# Side-chain swaps in a nanobody against an Imm33 domain protein

The target is an immunity protein Imm33 domain-containing protein from Actinomycetes.

Target sequence: MITFINNAGAAIVSRKIVERTGNIKWMIRDVPLAPQDSGWRVLSDRDTAEYLDDPKNMTVVDFNELCNLEPACIGIYDLPIGSDIQLVVEPDRRRRWFDNKTEKEISFR

Starting nanobody binder: QLQLVESGGGLVQAGGSMRLSCAASRNGIIIIMGWHRQAPGKQRELVAKIFVRYSRYADSVKGRFTISRDNTKNTVYLQMNSLKVEDTAVYYCAAKLIGDGYDYWGQGTQVTVSS

The predicted pose of the binder on its target:
Amino acid sequence: MITFINNAGAAIVSRKIVERTGNIKWMIRDVPLAPQDSGWRVLSDRDTAEYLDDPKNMTVVDFNELCNLEPACIGIYDLPIGSDIQLVVEPDRRRRWFDNKTEKEISFR
Amino acid sequence: QLQLVESGGGLVQAGGSMRLSCAASRNGIIIIMGWHRQAPGKQRELVAKIFVRYSRYADSVKGRFTISRDNTKNTVYLQMNSLKVEDTAVYYCAAKLIGDGYDYWGQGTQVTVSS
């Protein structure tokens, strides 16, 4: 596993993301359940209420696996607990993060 | 616009049990549901919340309260056992929808535990 972030910890992730049947769309940082939990909860653009209600459809991965699948995750890792964001992939493949509370794009520079 | 309707509150003797329900209008995908409470003169505090199968509880209720969710009705439940007078409060249902960033709240239901 390539390490993008030292000691990043784990995230709870929709299985569609790991299986590549859906793309990262929604991320929420909640209070960690355990010391190794980053607090990140990651949902796909293909998730439905029924899919998410089945506990087998959520899995735990190292946050660096998310960064490997989608490098845009590197830049948002340090956002505070309570963050509620979405990823928009433009037709030209640019990645833009938006804060769902303010409805504004998140700036990293 | 998500509407939350709580039910099941009332008066119960200490040591007793009570089950609260909260039904949500079906207007999107609800990713987190939970219960908070506010006792007279105190701040509103988290009691329990559930994200898919992952639940979290306030230390004061661990082992006595159980949160669960009905997959078919967008309904969350709080089973409260071994109730104490200190559990007396207005209990509020809360929910978060995917993608809109807002926390939605019910009107609250009174739970009163008598000794």
């Amino acid at each position: 596993m390539i390490t993008f972030i030292n000691n990043a910890g784990a995230a709870i992730v929709s299985r569609k993301i790991v299986e590549r049947t859906g793309n990262i769309k929604w991320m929420i940082r909640d209070v960690p359940l355990a010391p190794q939990d980053s607090g990140w909860r990651v949902l796909s653009d293909r998730d439905t209420a029924e899919y998410l209600d089945d506990p087998k459809n959520m899995t735990v991965v190292d946050f660096n696996e998310l960064c490997n699948l989608e490098p845009a995750c590197i830049g948002i890792y340090d956002l505070p607990i309570g963050s509620d964001i979405q990823l928009v992939v433009e037709p030209d493949r640019r990645r833009r993060w938006f804060d769902n509370k303010t409805e504004k794009e998140i700036s990293f520079r | 616009q998500l509407q939350l309707v709580e039910s099941g509150g009332g008066l119960v003797q200490a040591g007793g049990s009570m089950r609260l329900s909260c039904a949500a209008s079906r207007n999107g995908i609800i990713i987190i549901m939970g219960w908070h409470r506010q006792a007279p003169g105190k701040q509103r505090e988290l009691v329990a919340k559930i994200f898919v199968r992952y639940s979290r509880y306030a230390d004061s209720v661990k082992g006595r309260f159980t949160i669960s969710r009905d997959n078919t009705k967008n309904t969350v439940y709080l089973q409260m056992n071994s109730l104490k007078v200190e559990d007396t409060a207005v209990y509020y249902c809360a929910a978060k929808l995917i993608g809109d960033g807002y926390d939605y709240w019910g009107q609250g239901t009174q739970v009163t535990v008598s000794s």

All structures and binding outcomes here are computed predictions, not laboratory measurements.

## Packing contacts of CDR2 and CDR1

The first step, p.Phe51Tyr, changes a binder CDR2 ring that rests against target Ile12, Arg41 and Met58. Compared with the starting design, the swap produces far looser predicted binding and is dropped. The variant has no reliable bound arrangement. Tyrosine adds only a hydroxyl, so the site may lack either room or a hydrogen-bond partner for it.

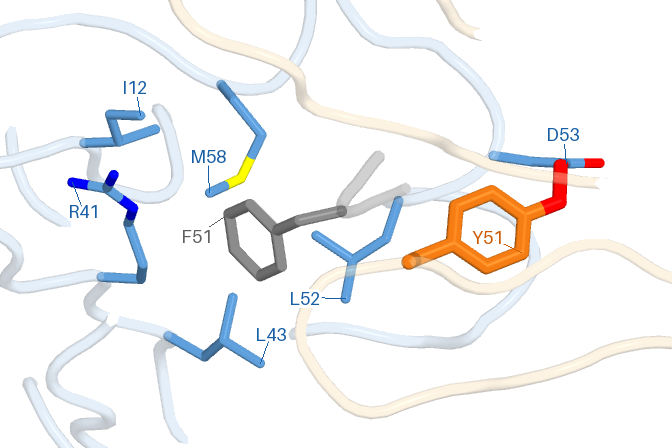
The p.Phe51Tyr swap near target Ile12, Arg41 and Met58, with the old side chain gray, the new one orange and target residues blue. The close-ups each come from a single predicted structure, whose polar contacts are dashed; a bond that most other predictions lack is treated as absent in the text.

In the binder's CDR1, p.Ile29Leu alters a residue lying against target Thr48 and Ala49. With this swap, modelled binding appears diminished, and Ile29 stays. How the variant docks is uncertain. Leucine matches isoleucine in size but branches farther from the backbone, which suggests that shape matters here.

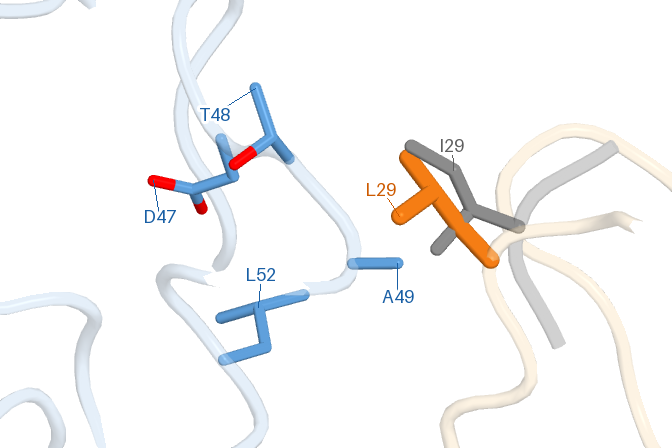
The p.Ile29Leu swap beside target Asp47, Thr48, Ala49 and Leu52.

## The CDR3 salt bridge

Next, p.Lys96Arg replaces the binder lysine that forms a salt bridge with target Asp84. With this swap included, the binder is predicted to outbind the start by a wide margin, and it becomes the best design so far. Arg96 bridges to the same aspartate, so the contacts alone do not explain the gain. Arginine's flat guanidinium group can donate paired hydrogen bonds and may meet the carboxylate with better geometry.

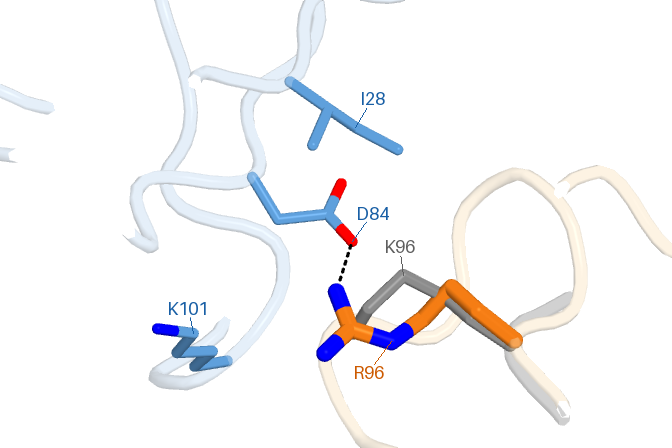
The p.Lys96Arg swap with target Ile28, Asp84 and Lys101.

## Nonpolar contacts across the loops

The swap p.Tyr54His changes a binder CDR2 ring that covers target Ile12 and Leu33. Against the best design so far, it produces much looser computed binding, so Tyr54 remains. No dependable complex emerges. The smaller, more polar histidine is probably a poor cover for these aliphatic side chains.

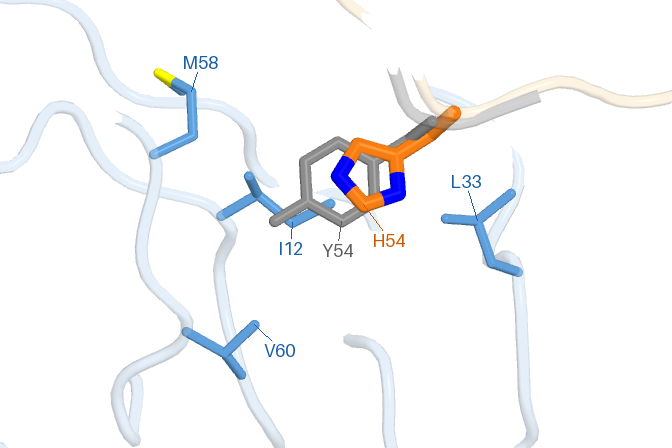
The p.Tyr54His swap among target Ile12, Leu33, Met58 and Val60.

The step p.Arg53Thr/p.Ile98Val alters two loops: binder Arg53 in CDR2 leans on target Pro55, and binder Ile98 in CDR3 on target Trp26. In the presence of the pair, predicted binding appears weaker, and neither swap is kept. Thr53 and Val98 retain those partners. Shorter side chains may pack less fully, but the loss cannot be assigned to either one.

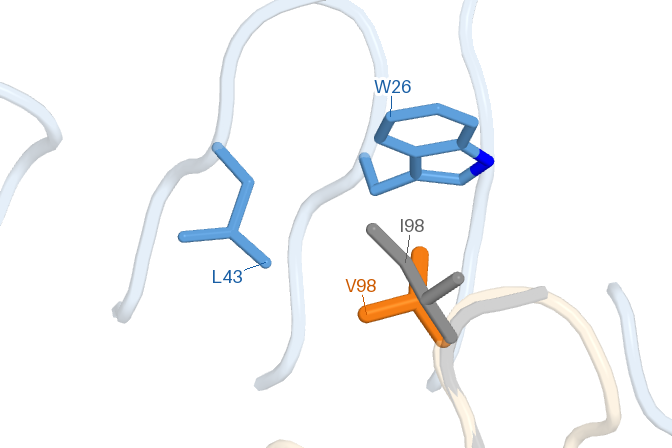
The p.Ile98Val swap beside target Trp26 and Leu43.

In CDR1, p.Ile31Trp replaces a binder residue nestled against target Ile28 and Leu43. As long as it carries this swap, the binder is expected to fall far short of the best design so far, so Ile31 stays. The variant cannot be placed with confidence. An indole is probably too bulky for a space that accommodates isoleucine.

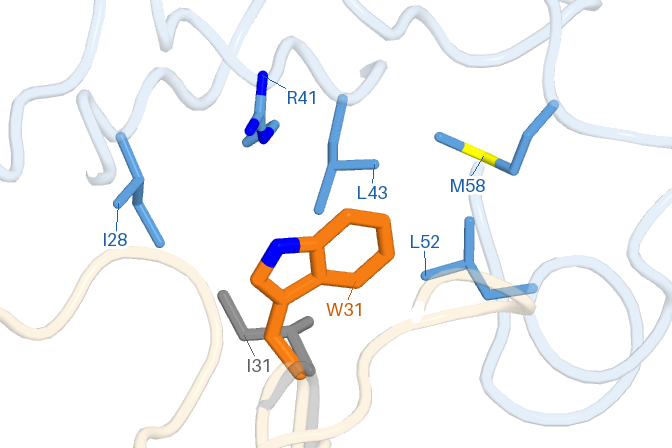
The p.Ile31Trp variant laid onto the earlier pose, near target Ile28, Arg41 and Leu43.

## The CDR3 glycines and the CDR2 phenylalanine

With p.Gly99Arg, a long, charged side chain enters where the binder's CDR3 only grazes target Trp26 and Asn100. The swap yields far looser predicted binding than the best design so far and is discarded. Its contacts are uncertain. Arginine may crowd the target, or the loop may need backbone angles that glycine adopts most easily.

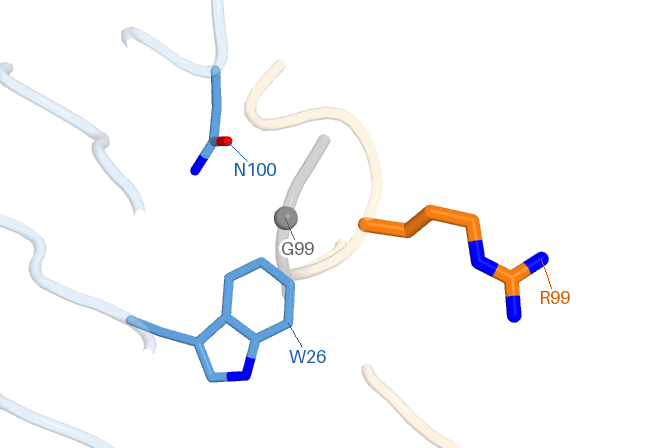
The p.Gly99Arg variant overlaid on the earlier pose, with target Trp26 and Asn100.

Back in CDR2, p.Phe51Glu exchanges the binder ring touching target Ile12, Arg41 and Met58 for an acid. With glutamate present, modelled binding appears greatly diminished, and Phe51 is retained. No convincing docking results. Although target Arg41 offers an opposite charge, any attraction probably fails to repay the cost of losing the ring and burying a carboxylate among nonpolar neighbours.

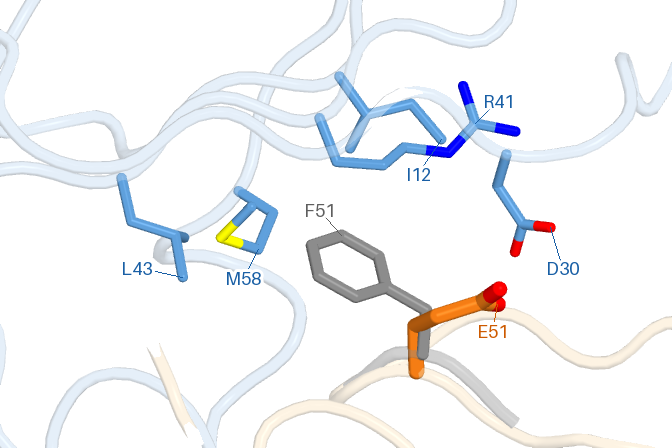
The p.Phe51Glu variant set onto the earlier pose, near target Ile12, Asp30, Arg41 and Met58.

The step p.Gly99Ile/p.Gly101Asn changes two binder glycines. Gly99 brushes target Trp26 and Asn100, while the backbone of Gly101 hydrogen-bonds to target Asp84. With both swaps, the binder is predicted to underperform the best design so far by a large margin, and both are dropped. The bound arrangement is unresolved. Neither swap is isolated, though the result, like that of p.Gly99Arg, fits a loop with little tolerance for bulk at position 99.

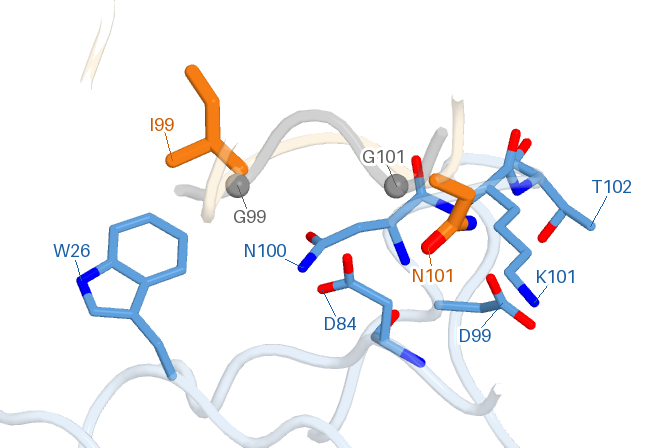
The p.Gly99Ile/p.Gly101Asn variant laid onto the earlier pose, with target Trp26, Asp84 and Asn100.

The swap p.Phe51Ile offers target Ile12, Arg41 and Met58 a branched aliphatic group in place of the binder's ring. Relative to the best design so far, it produces much looser computed binding and is set aside. Again, no trustworthy complex forms. Taken with tyrosine and glutamate, this suggests that hydrophobicity alone is insufficient: the site seems to need a flat ring without a polar tip.

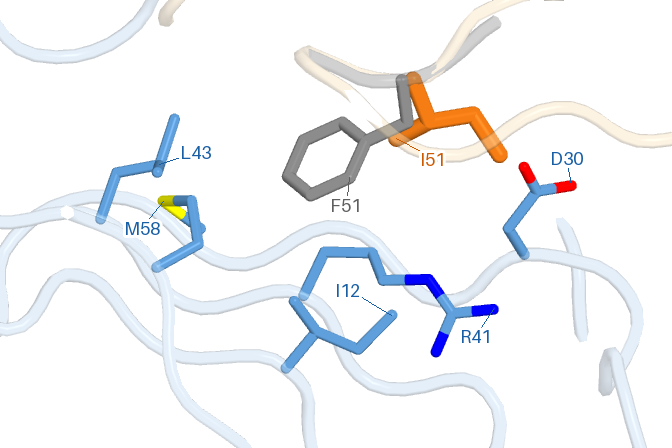
The p.Phe51Ile variant overlaid on the earlier pose, near target Ile12, Arg41, Leu43 and Met58.

## The CDR2 arginines and the CDR3 aspartate

The swap p.Arg53Gly removes the binder side chain that leans on target Pro55. In its presence, predicted binding appears enhanced, and Gly53 joins Arg96 in the best design so far. Glycine makes only glancing contact with the proline, so added packing is not the explanation. It may relax the CDR2 turn or spare the cost of immobilizing a long side chain. The earlier threonine came with a second swap and offers no clean comparison.

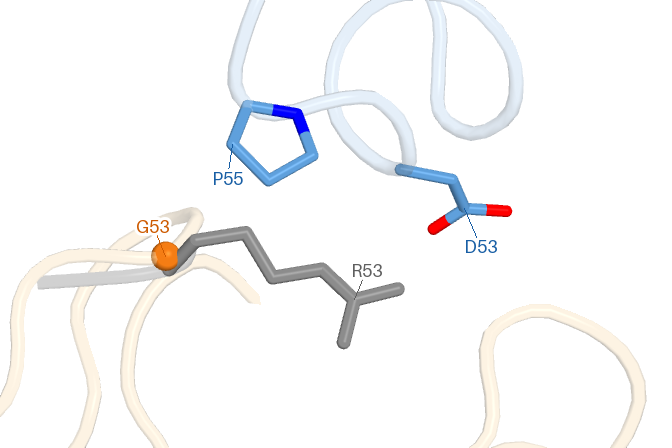
The p.Arg53Gly swap beside target Asp53 and Pro55.

Next comes p.Arg56Gln/p.Asp100Lys. Binder Arg56 lies against target Val31 and Leu33, while binder Asp100 scarcely reaches target Asn100. With this pair included, the binder is expected to outbind the best design so far, and both swaps are carried forward.

Gln56 hydrogen-bonds to the backbone of target Val31 and still rests on Leu33. Lys100 only skims target Asp84 and Asn100, and binder Gly101 loses its backbone hydrogen bond to Asp84. The glutamine's new bond may help, as may replacing a negative charge with a positive one near that aspartate, but their shares cannot be separated.

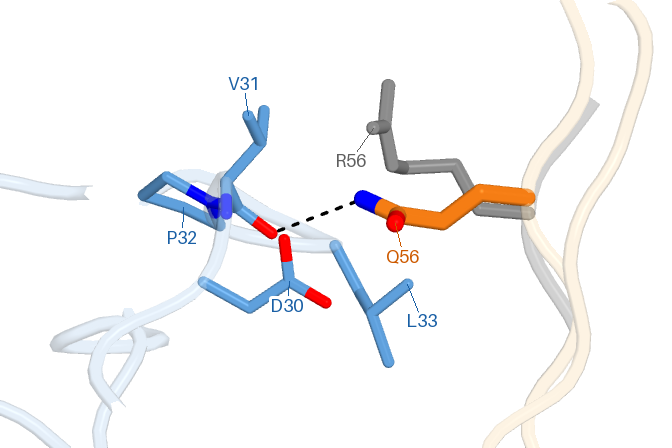
The p.Arg56Gln swap along target Asp30, Val31, Pro32 and Leu33.

## CDR3 at the target's tryptophan

The swap p.Ile98Leu reshapes a binder side chain that now contacts target Trp26 and Leu43, both in strands. Compared with the best design so far, it produces roughly equivalent predicted binding, and Ile98 stays. Leu98 keeps Trp26 but loses Leu43. Elsewhere, binder Arg69 gains a salt bridge to target Asp53, while binder Gln56 loses its hydrogen bond to target Val31. These changes may cancel out.

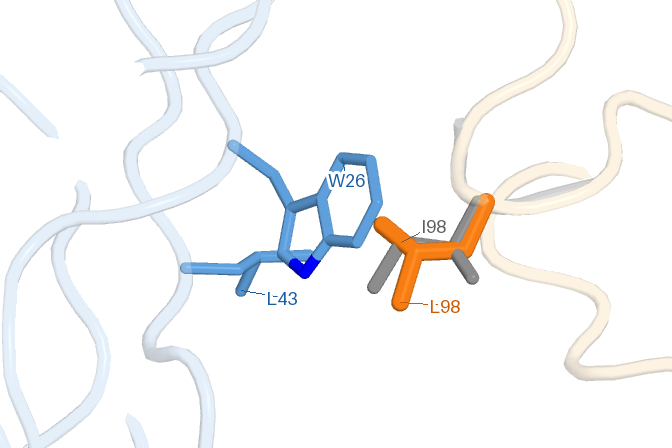
The p.Ile98Leu swap with target Trp26 and Leu43.

At the same position, p.Ile98Phe puts a ring where isoleucine meets target Trp26 and Leu43. With it, modelled binding appears diminished, and the swap is not kept. Phe98 holds both partners and adds target Lys25, while binder Ile31 shifts from target Ile28 to Trp26. The larger ring may disturb neighbouring packing, so reaching more of the target need not mean a better fit.

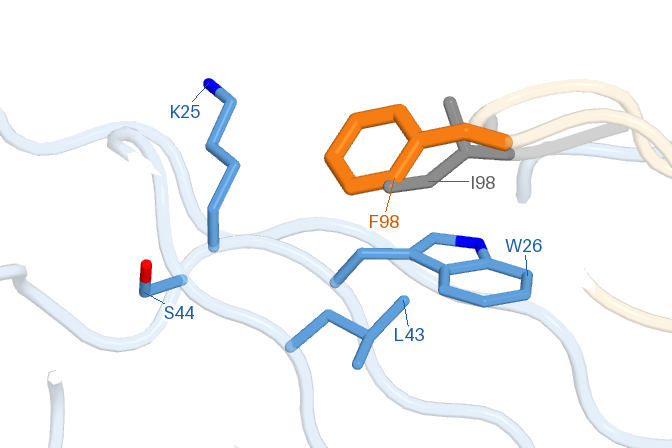
The p.Ile98Phe swap among target Lys25, Trp26, Leu43 and Ser44.

## The CDR2 salt bridge and the CDR3 edge

The swap p.Lys49Ile replaces the binder lysine that pairs with target Asp30. With isoleucine there, the binder is predicted to trail far behind the best design so far, so Lys49 remains. Ile49 makes no persistent contact with the target. The likely cost is the lost salt bridge, which leaves the aspartate without its partner on the binder.

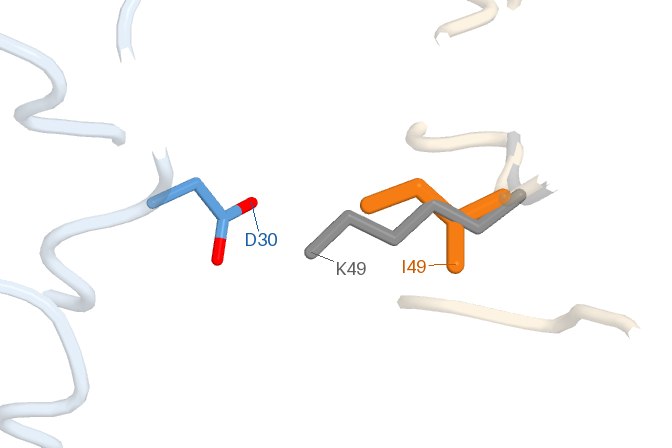
The p.Lys49Ile swap near target Asp30.

The step p.Lys49His/p.Gly101Trp changes that same partner of target Asp30 along with binder Gly101, now in faint contact with target Asp84, Asn100 and Lys101. Against the best design so far, the pair produces far looser computed binding and is dropped. His49 hydrogen-bonds to Asp30, and Trp101 settles against target Asp99 and Asn100. A mostly neutral histidine probably substitutes poorly for lysine, but tryptophan may also distort CDR3, and either could account for the loss.

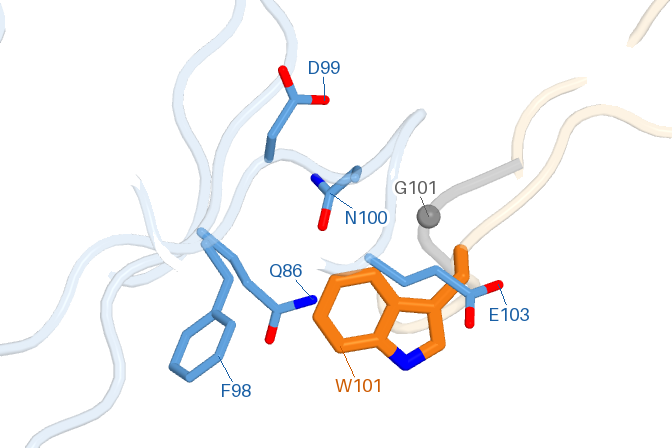
The p.Gly101Trp swap near target Phe98, Asp99 and Asn100, with the old binder laid onto the new pose.

## The interface as a whole

The best design overall carries p.Arg53Gly/p.Arg56Gln/p.Lys96Arg/p.Asp100Lys. It is predicted to bind far better than the start, and its interface is modelled with confidence.

Final sequence: QLQLVESGGGLVQAGGSMRLSCAASRNGIIIIMGWHRQAPGKQRELVAKIFVGYSQYADSVKGRFTISRDNTKNTVYLQMNSLKVEDTAVYYCAARLIGKGYDYWGQGTQVTVSS

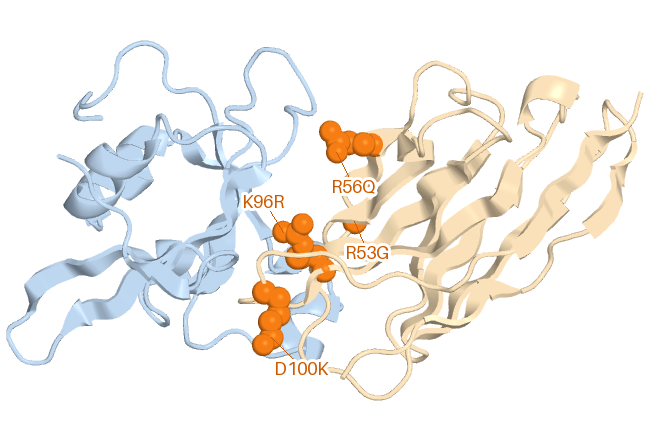
The whole final complex, with the target pale blue, the binder pale orange and side chains that differ from the start as orange spheres.

The predictions favor closely fitted nonpolar side chains on the binder: Phe51 against target Ile12, Arg41 and Met58; Tyr54 over Ile12 and Leu33; Ile31 against Ile28 and Leu43; and Ile29 beside Thr48 and Ala49. Binder position 98 suits isoleucine or leucine against target Trp26. Binder Val52 and Asn71 also contact target Met58 and Asp53, respectively, though no step tests them.

They also favor two salt bridges, from binder Lys49 to target Asp30 and from binder Arg96 to target Asp84, where arginine clearly surpasses lysine. Glycine is preferred at binder positions 53 and 99, and Gln56 and Lys100 are supported as a pair.

The swaps to avoid, by these predictions, are tyrosine, glutamate or isoleucine at binder position 51, histidine at 54, leucine at 29, large rings at 31 or 98, bulk at 99, and loss of the positive charge at 49. Replacing Gly101 is suspect too, although it is tested only alongside other swaps.